Substitutions in a nanobody against HapK

Our target is the REDY-like protein HapK from Cellvibrionales: MTTIVVLFNLKDGVDQDEYEQWARTVDIPSVRRLNGCGGFDVLRTQGLLNGSPDAPYSYVELIRVNSMDDFMAAVGAPAAQDVAAQFREFADGATFMVTESIE

Our starting nanobody, numbered sequentially along its chain, is: DVQLVESGGGLVQAGGSLRLSCAASGFTISEYYMYWGRQAPGKGREWVSGIIGAGNLTAYASSVKGRFTISRDNAKNTLYLQMNNLKPEDTALYYCAREEPEYFFGGSMYWGQGTQVTVSS

Backbone model:
């Protein structure tokens, strides 16, 4: 199973509640509807497991990909590009990692 | 100065084959998501095939899967598209593109000027 892992922080001056409201109403529904998407979660970091608040990223996205062919074609469509452009207005440079389950 | 130069297009009969090349300069091709797109007359751009990472992950539009193969040669810094069993609906201007890593979903892209493929019936 392919999972795209996205690690990011918000840009300086971005309101966290505004980003999360956008994510709930625009980003999450849009990505979940894309062909080839098997699931999508946006996770807010609560800190390190040892209790420290000093985690390197405030947010993690997990994009489960059922079909890379379908997913890559779908993200190239104009509507998906618009959502991606909106994401870039919130995120301070995101790291995208393509991962595969170890089974 | 990032530059992408496509070649290998031409006129071919249905059922024929062509191999497109995209020579890259100004950057290392293996460090970027690279893809082929095409634009038929009077239609919008269509994503055709992409290659991610060290060449282990490839993806294809359903209309070309099984007929087209994307590949690259890191030593020549060149991206390829092998097109087999060509159909008249494959007629289009084919171009290669590079996406920035932090803009994987529709980020800034560098485009070549394209190479024309015309498939006669």
């Amino acid at each position: 199973m392919t999972t795209i892992v996205v690690l990011f922080n918000l840009k300086d001056g971005v309101d966290q509640d505004e980003y999360e409201q956008w994510a709930r109403t625009v980003d999450i529904p849009s990505v979940r509807r894309l062909n080839g998407c098997g699931g999508f979660d946006v996770l807010r970091t609560q800190g390190l497991l040892n209790g420290s608040p000093d985690a390197p990223y405030s947010y993690v996205e997990l994009i489960r990909v059922n079909s890379m062919d379908d997913f890559m074609a779908a993200v190239g469509a104009p509507a998906a590009q618009d959502v991606a452009a909106q994401f870039r207005e919130f995120a301070d440079g995101a790291t995208f990692m393509v991962t595969e389950s170890i089974e | 100065d990032v530059q992408l130069v496509e070649s290998g297009g031409g006129l071919v009969q249905a059922g024929g084959s062509l191999r497109l090349s995209c020579a890259a300069s100004g950057f290392t091709i293996s460090e970027y998501y690279m893809y082929w797109g095409r634009q038929a007359p009077g239609k919008g751009r269509e994503w055709v095939s992409g290659i991610i990472g060290a060449g282990n992950l490839t993806a294809y539009a359903s209309s070309v899967k099984g007929r087209f193969t994307i590949s690259r040669d890191n030593a020549k810094n060149t991206l390829y598209l092998q097109m087999n069993n060509l159909k008249p609906e494959d007629t289009a201007l084919y171009y290669c593109a590079r996406e920035e890593p932090e803009y994987f979903f529709g980020g800034s892209m560098y485009w070549g000027q394209g190479t024309q493929v015309t498939v006669s019936s």

Every structure and binding effect we discuss is computed, and none is measured.

We begin with Glu100Asp/Phe104Pro, in the binder's CDR3 loop, and the predicted outcome is a gain of affinity. Position 100 has no steady contact before or after. Phe104 lies against the target's Met72 and Phe96, and proline keeps only Phe96. The binder also loses contact with target Phe71 and a hydrogen bond to Gln81, but its Tyr103 gains hydrogen bonds to the target backbone at Ala91 and Gly93. Perhaps the rigid proline helps position its neighbour. We carry both substitutions forward.

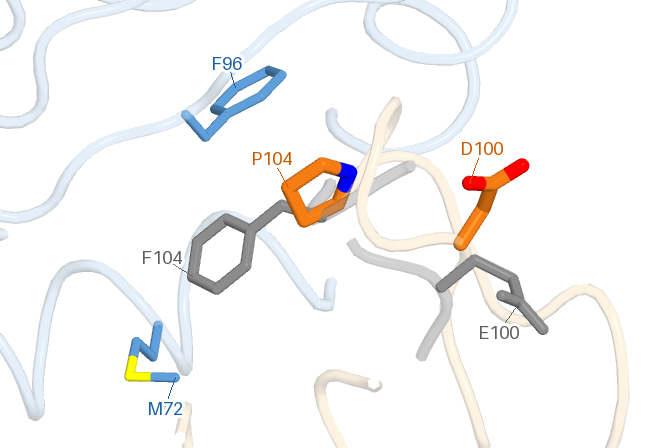
Glu100Asp/Phe104Pro with target Met72 and Phe96, showing old side chains in gray, new ones in orange and target residues in blue. Throughout, dashed lines are the polar contacts of just the one model drawn; the discussion ignores those that don't recur across predictions.

With Ala59Ile/Glu102Met, predicted binding goes down sharply. In the best design so far, the binder's Ala59 in CDR2 rests against target Met68 and Met72, and its Glu102 against target Gly93. The variant cannot be placed reliably, so we have no new contacts to read. A branched isoleucine may be too large for the alanine's space.

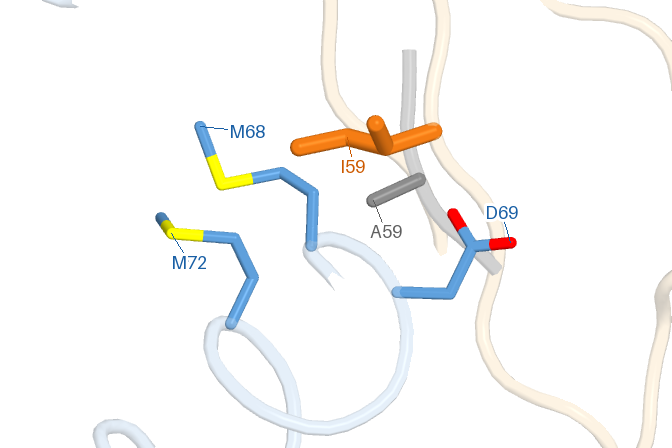
Ala59Ile with the target's Met68, Asp69 and Met72.

Glu102Val/Phe105Tyr greatly weakens predicted binding. The binder's Phe105 sits among target Ile4, Met72, Val75 and Phe96, all nonpolar. A tyrosine hydroxyl there might give up water without finding a partner. That remains an inference, since the variant has no dependable pose and position 102 changes too.

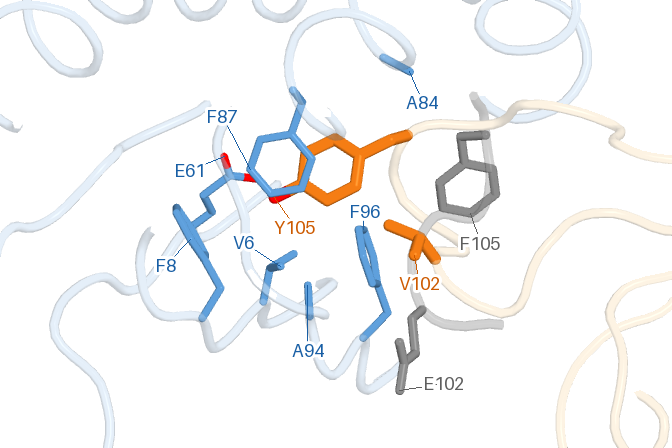
Glu102Val/Phe105Tyr laid onto the earlier design's pose, with target residues including Phe8, Glu61, Phe87 and Phe96.

Once Tyr33Phe/Glu99Lys is made, the binder is expected to grip far more loosely than the best design so far. Its Tyr33 in CDR1 leans on target Met72, whereas phenylalanine finds no steady contact. Lys99 reaches target Val75, which the glutamate did not, bringing a charged residue against a nonpolar one. The pose shifts, and despite some new contacts, the binder's Tyr103 loses its hold on target Arg88 and Ala91.

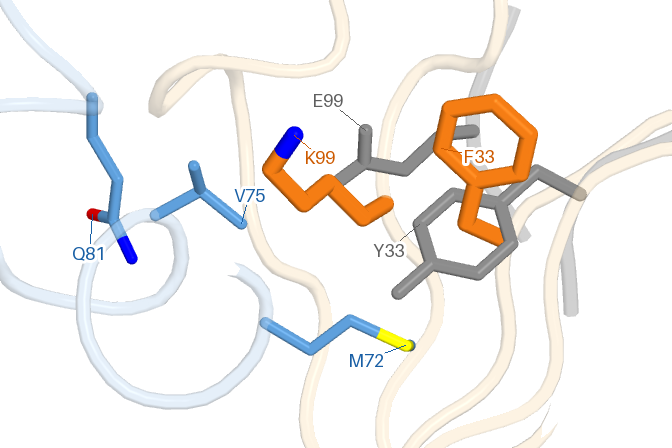
Tyr33Phe/Glu99Lys with the target's Met72, Val75 and Gln81.

The Ala59Phe/Glu102Ile variant, set against the best design so far, is a much weaker binder in the prediction, and no trustworthy pose emerges. An aromatic ring could crowd the target methionines that alanine fits against, although losing the glutamate beside target Gly93 could also be responsible.

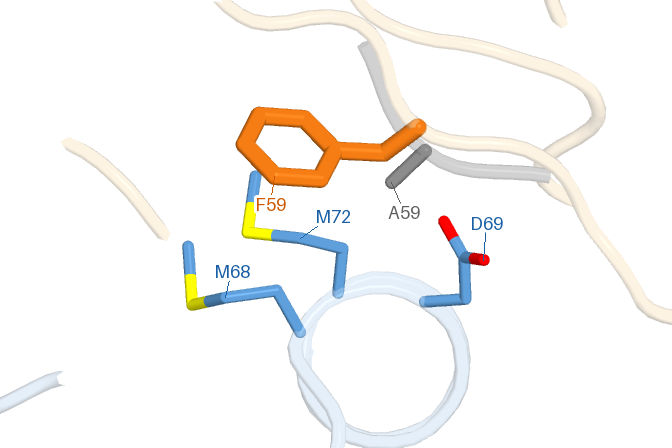
Ala59Phe with the target's Met68, Asp69 and Met72.

For Phe105Thr/Ser108Lys, the predicted outcome is a large loss of affinity. The binder's Ser108 only grazes target Gln81, while its Phe105 fills a hydrophobic site. The new arrangement is uncertain, but a small, polar threonine seems a poor replacement for that ring.

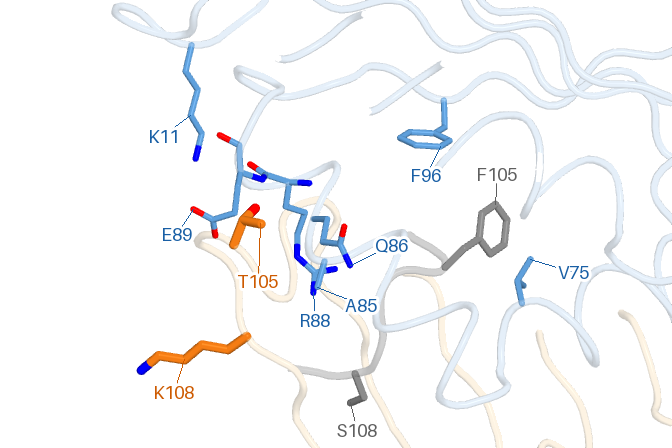
Phe105Thr/Ser108Lys laid onto the earlier design's pose, with target residues including Val75, Arg88 and Phe96.

With Tyr103Pro/Phe105Tyr, computed binding falls steeply. The binder's Tyr103 lies along target Arg88, Ala91 and Gly93 and hydrogen-bonds to the backbone of the last two. Proline offers neither an aromatic ring nor a hydroxyl, and position 105 again acquires a polar group. Both are plausible costs, though we have no reliable structure to check.

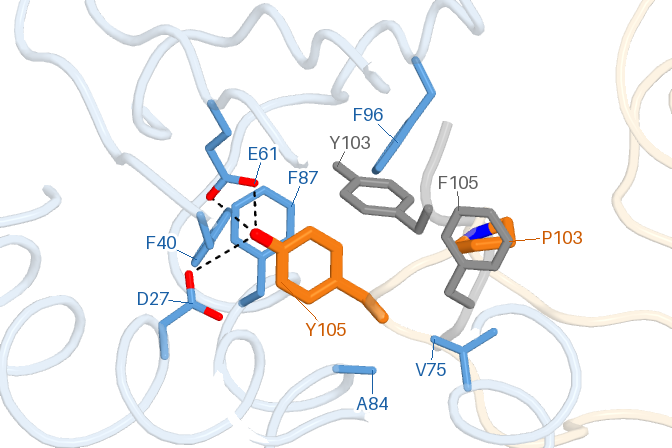
Tyr103Pro/Phe105Tyr with target residues including Val75, Phe87 and Phe96.

Glu99Gly/Gly107Glu improves predicted binding. Position 99 has no steady contact either way. Gly107 only brushes target Gln81, whereas Glu107 hydrogen-bonds to it through the binder's backbone. The binder's Phe105 adds its own backbone bond to Gln81 and regains target Phe71, and its Ile52 meets target Met68. Because these hydrogen bonds use the main chain, a better seated loop seems a likelier explanation than the new charge. We keep both substitutions.

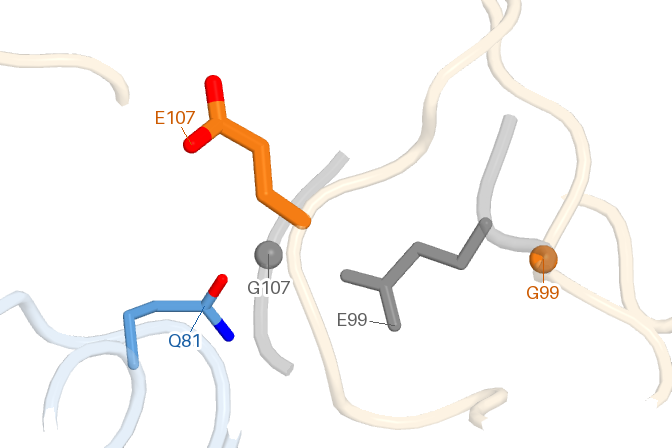
Glu99Gly/Gly107Glu with the target's Gln81.

Once Tyr33Phe/Glu107Leu is made, the modelled grip is far looser than that of the best design so far. Phe33 again lets go of target Met72, and Leu107 merely skims target Gly76 and Gln81, without the backbone bond. The binder's Tyr103 trades its hydrogen bonds for contact with target Ala84 and Phe96. Its Glu102 also loses a backbone bond to target Ala94, so the disturbance appears to spread along the loop.

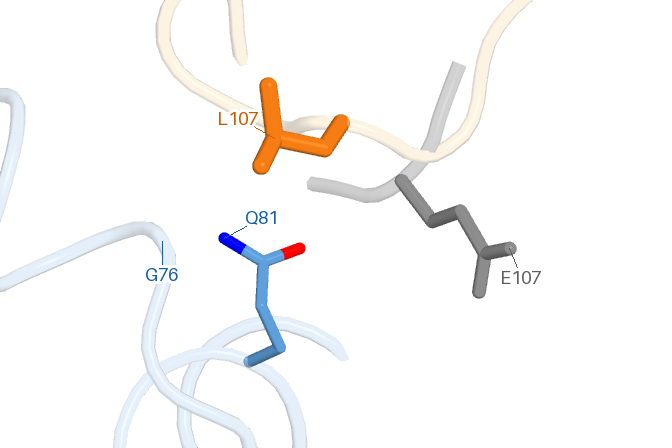
Glu107Leu with target Gly76 and Gln81, the old binder laid onto the new pose.

The Tyr33Ile/Leu57Ile variant is predicted to be a weaker binder than the best design so far. In CDR2, Ile57 keeps leucine's contact with target Val98 and adds Met68. But Ile33 hardly reaches target Met72, and the binder loses its bond to Ala94 and some packing on Gly93. Losing the tyrosine may outweigh the added contact.

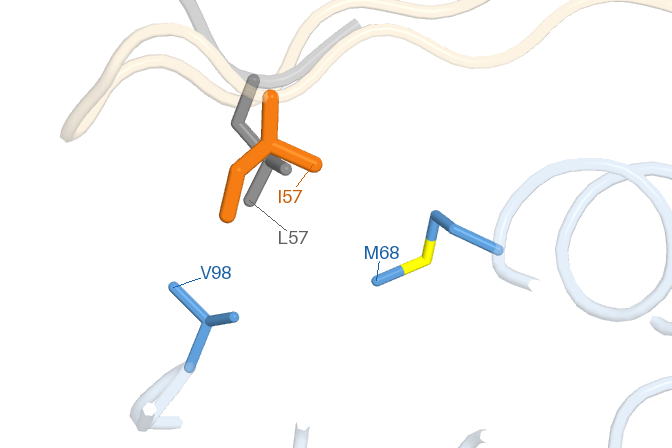
Leu57Ile with the target's Met68 and Val98.

For Thr58Gly/Asp100Gly, the prediction is a large loss of affinity. Position 58 stays at the fringe of target Asp69. In the best design so far, the binder's Asp100 now forms a salt bridge with target Arg88, and glycine removes it. Hydrogen bonds to target Gly93 and Ala94 go too, although a contact with Val98 appears. The glycines may also make both loops floppier.

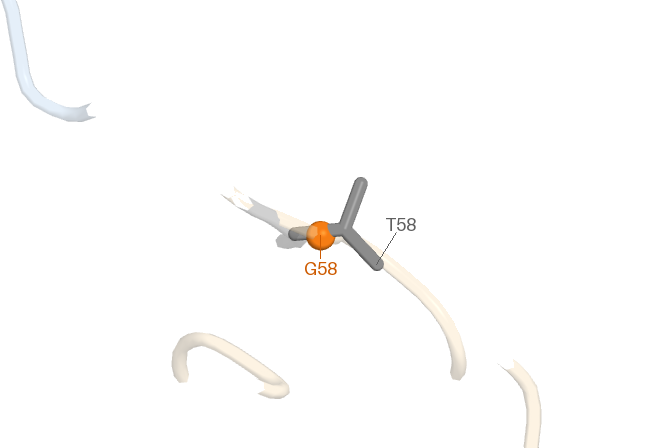
Thr58Gly, with no target residue close enough to be drawn.

With Ala59Arg/Asp100Arg, predicted binding drops a long way. There is no credible pose, so we can reason only from the old contacts. One arginine puts bulk and charge beside target Met68 and Met72, and the other would turn an attraction to target Arg88 into a repulsion.

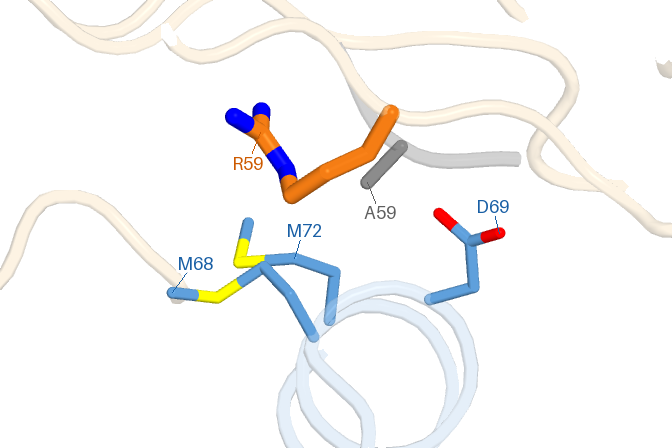
Ala59Arg with the target's Met68, Asp69 and Met72.

Thr58Ser/Tyr103Leu weakens computed binding. Serine, like threonine, scarcely meets target Asp69. Leu103 still lies against target Phe87 and Arg88 and adds Ala84, but its side chain cannot hydrogen-bond to Ala91 or Gly93. The bond to target Ala94 also disappears. Hydrophobic contact seems to do only part of the tyrosine's job.

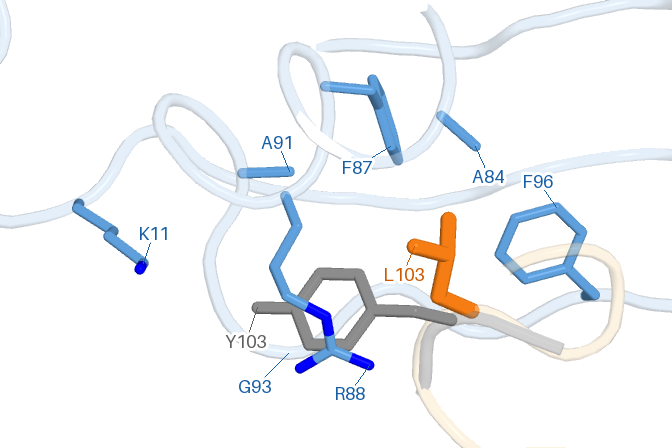
Tyr103Leu with target residues including Ala84, Phe87, Arg88, Ala91 and Gly93.

Once Pro104Asn/Phe105Asn is made, we expect a far looser grip than the best design so far has. The binder's Pro104 rests on target Phe96, and its Phe105 nestles among target Ile4, Phe71, Met72, Val75 and Phe96. The variant cannot be positioned with confidence, plausibly because polar amides suit this oily surface poorly.

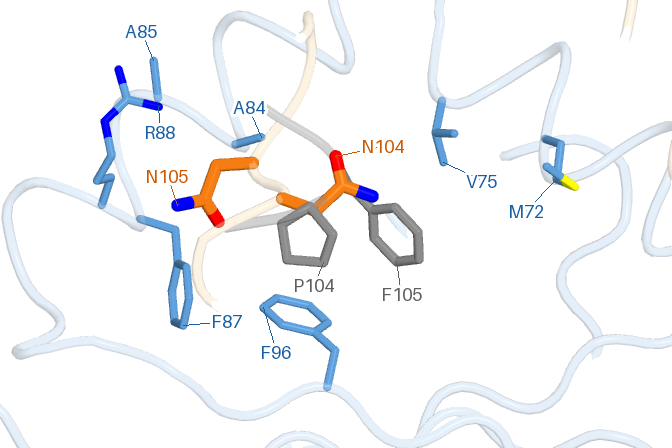
Pro104Asn/Phe105Asn with target residues including Met72, Val75 and Phe96.

The Tyr33Leu/Tyr103Asp variant is modelled as a weaker binder than the best design so far. Leu33 preserves the contact with target Met72. Asp103 forms a salt bridge with target Arg88, but the binder's Asp100 loses its own, so one bridge simply replaces another. Meanwhile the hydrogen bonds to target Ala91, Gly93 and Ala94 are gone.

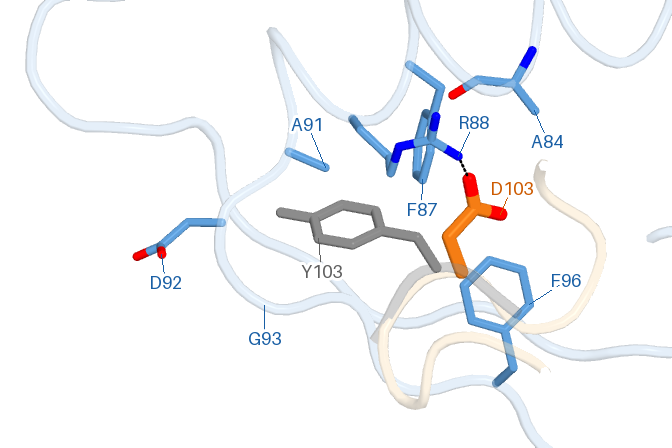
Tyr103Asp with target residues including Phe87, Arg88, Ala91 and Gly93.

For Tyr103Asp/Pro104Ile, the predicted outcome is a large loss of affinity. Asp103 again pairs with target Arg88 at the expense of the tyrosine's other contacts. Ile104 keeps proline's contact with target Phe96, yet the loop's backbone bonds to target Gln81 and Ala94 vanish. This suggests that proline contributes shape as well as surface.

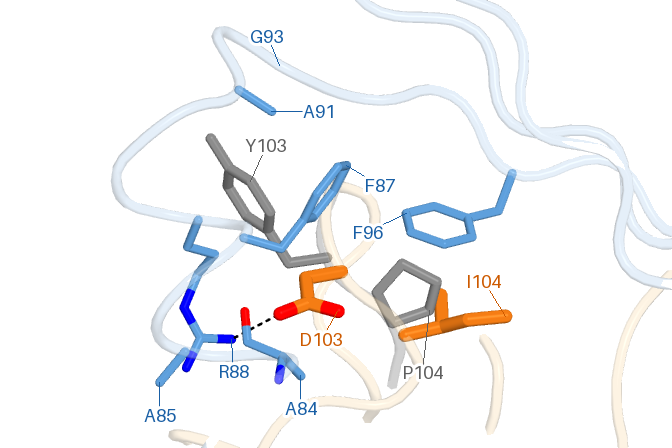
Tyr103Asp/Pro104Ile with target residues including Phe87, Arg88 and Phe96.

With Leu57Ile/Gly106Thr, predicted binding goes up. Ile57 again adds target Met68 to Val98. Gly106 makes only glancing contact with target Gln81 and Ala84, while threonine supplies a side chain that settles against the helical Ala84 and Arg88. The added packing apparently outweighs lost backbone bonds to target Gln81 and Ala94 and a lost contact with Ile4. We cannot divide the credit, and both substitutions go forward.

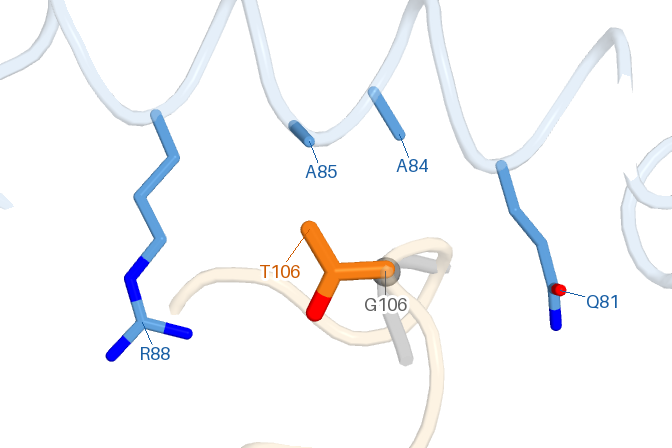
Gly106Thr with the target's Gln81, Ala84, Ala85 and Arg88.

Glu102Leu/Tyr103Asn greatly weakens predicted binding. Leu102 gives up target Gly93 for faint contacts nearby, and the shorter Asn103 meets target Phe96 in place of all the tyrosine's partners. The binder's Thr106 loses target Ala84. Backbone bonds to target Gln81 return, but apparently cannot compensate.

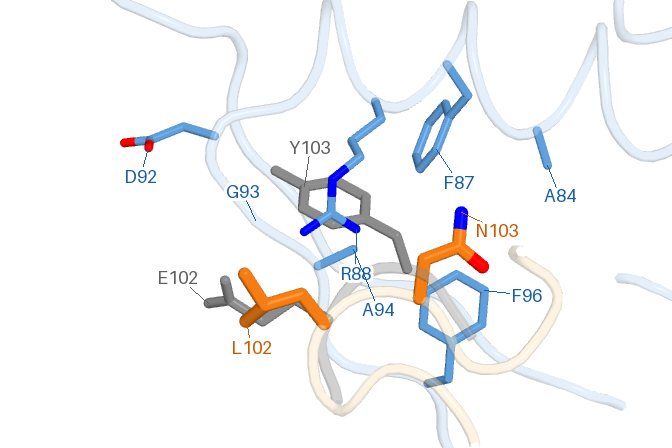
Glu102Leu/Tyr103Asn with target residues including Arg88, Gly93, Ala94 and Phe96.

The best design overall therefore carries Leu57Ile/Glu99Gly/Glu100Asp/Phe104Pro/Gly106Thr/Gly107Glu. It has a confidently modelled interface and is predicted to bind far better than the starting nanobody.

Its sequence is: DVQLVESGGGLVQAGGSLRLSCAASGFTISEYYMYWGRQAPGKGREWVSGIIGAGNITAYASSVKGRFTISRDNAKNTLYLQMNNLKPEDTALYYCARGDPEYPFTESMYWGQGTQVTVSS

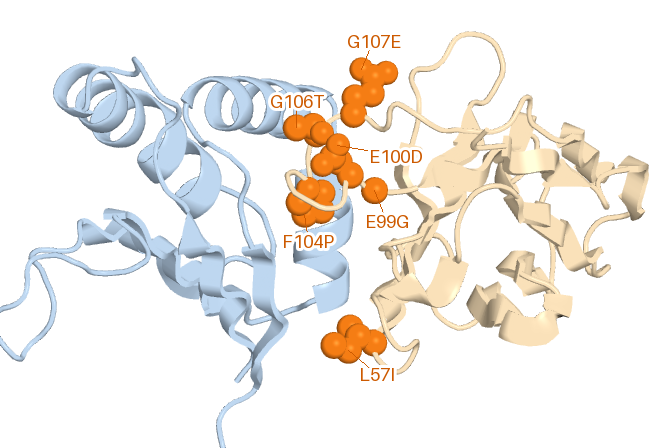
The whole final complex, with the target pale blue, the binder pale orange and side chains that differ from the start as orange spheres.

So what does this target want? The predictions favor a CDR3 with phenylalanine at 105, against the target's hydrophobic Phe71, Met72, Val75 and Phe96, and tyrosine at 103, combining ring contact with hydrogen bonds to the target backbone. Around these they favor proline at 104, with aspartate at 100 and threonine at 106 facing target Arg88. The binder's Gly99 and Glu107 arrive together with a predicted gain, though neither holds a steady contact in the final model.

Outside that loop, the favored binder covers target Met68 and Met72 with Tyr33, Trp47, an aliphatic Ile57 and a small Ala59, while its Lys65 and the backbone of its Tyr60 hold target Asp69.

The predictions disfavor bulk at binder position 59, polar groups at 105, hydrophobic replacements for Glu102, removal of the acid at 100 and replacement of Tyr33 or Tyr103. Since every trial changes a pair of residues, these are patterns across variants, and each single position's share remains an inference.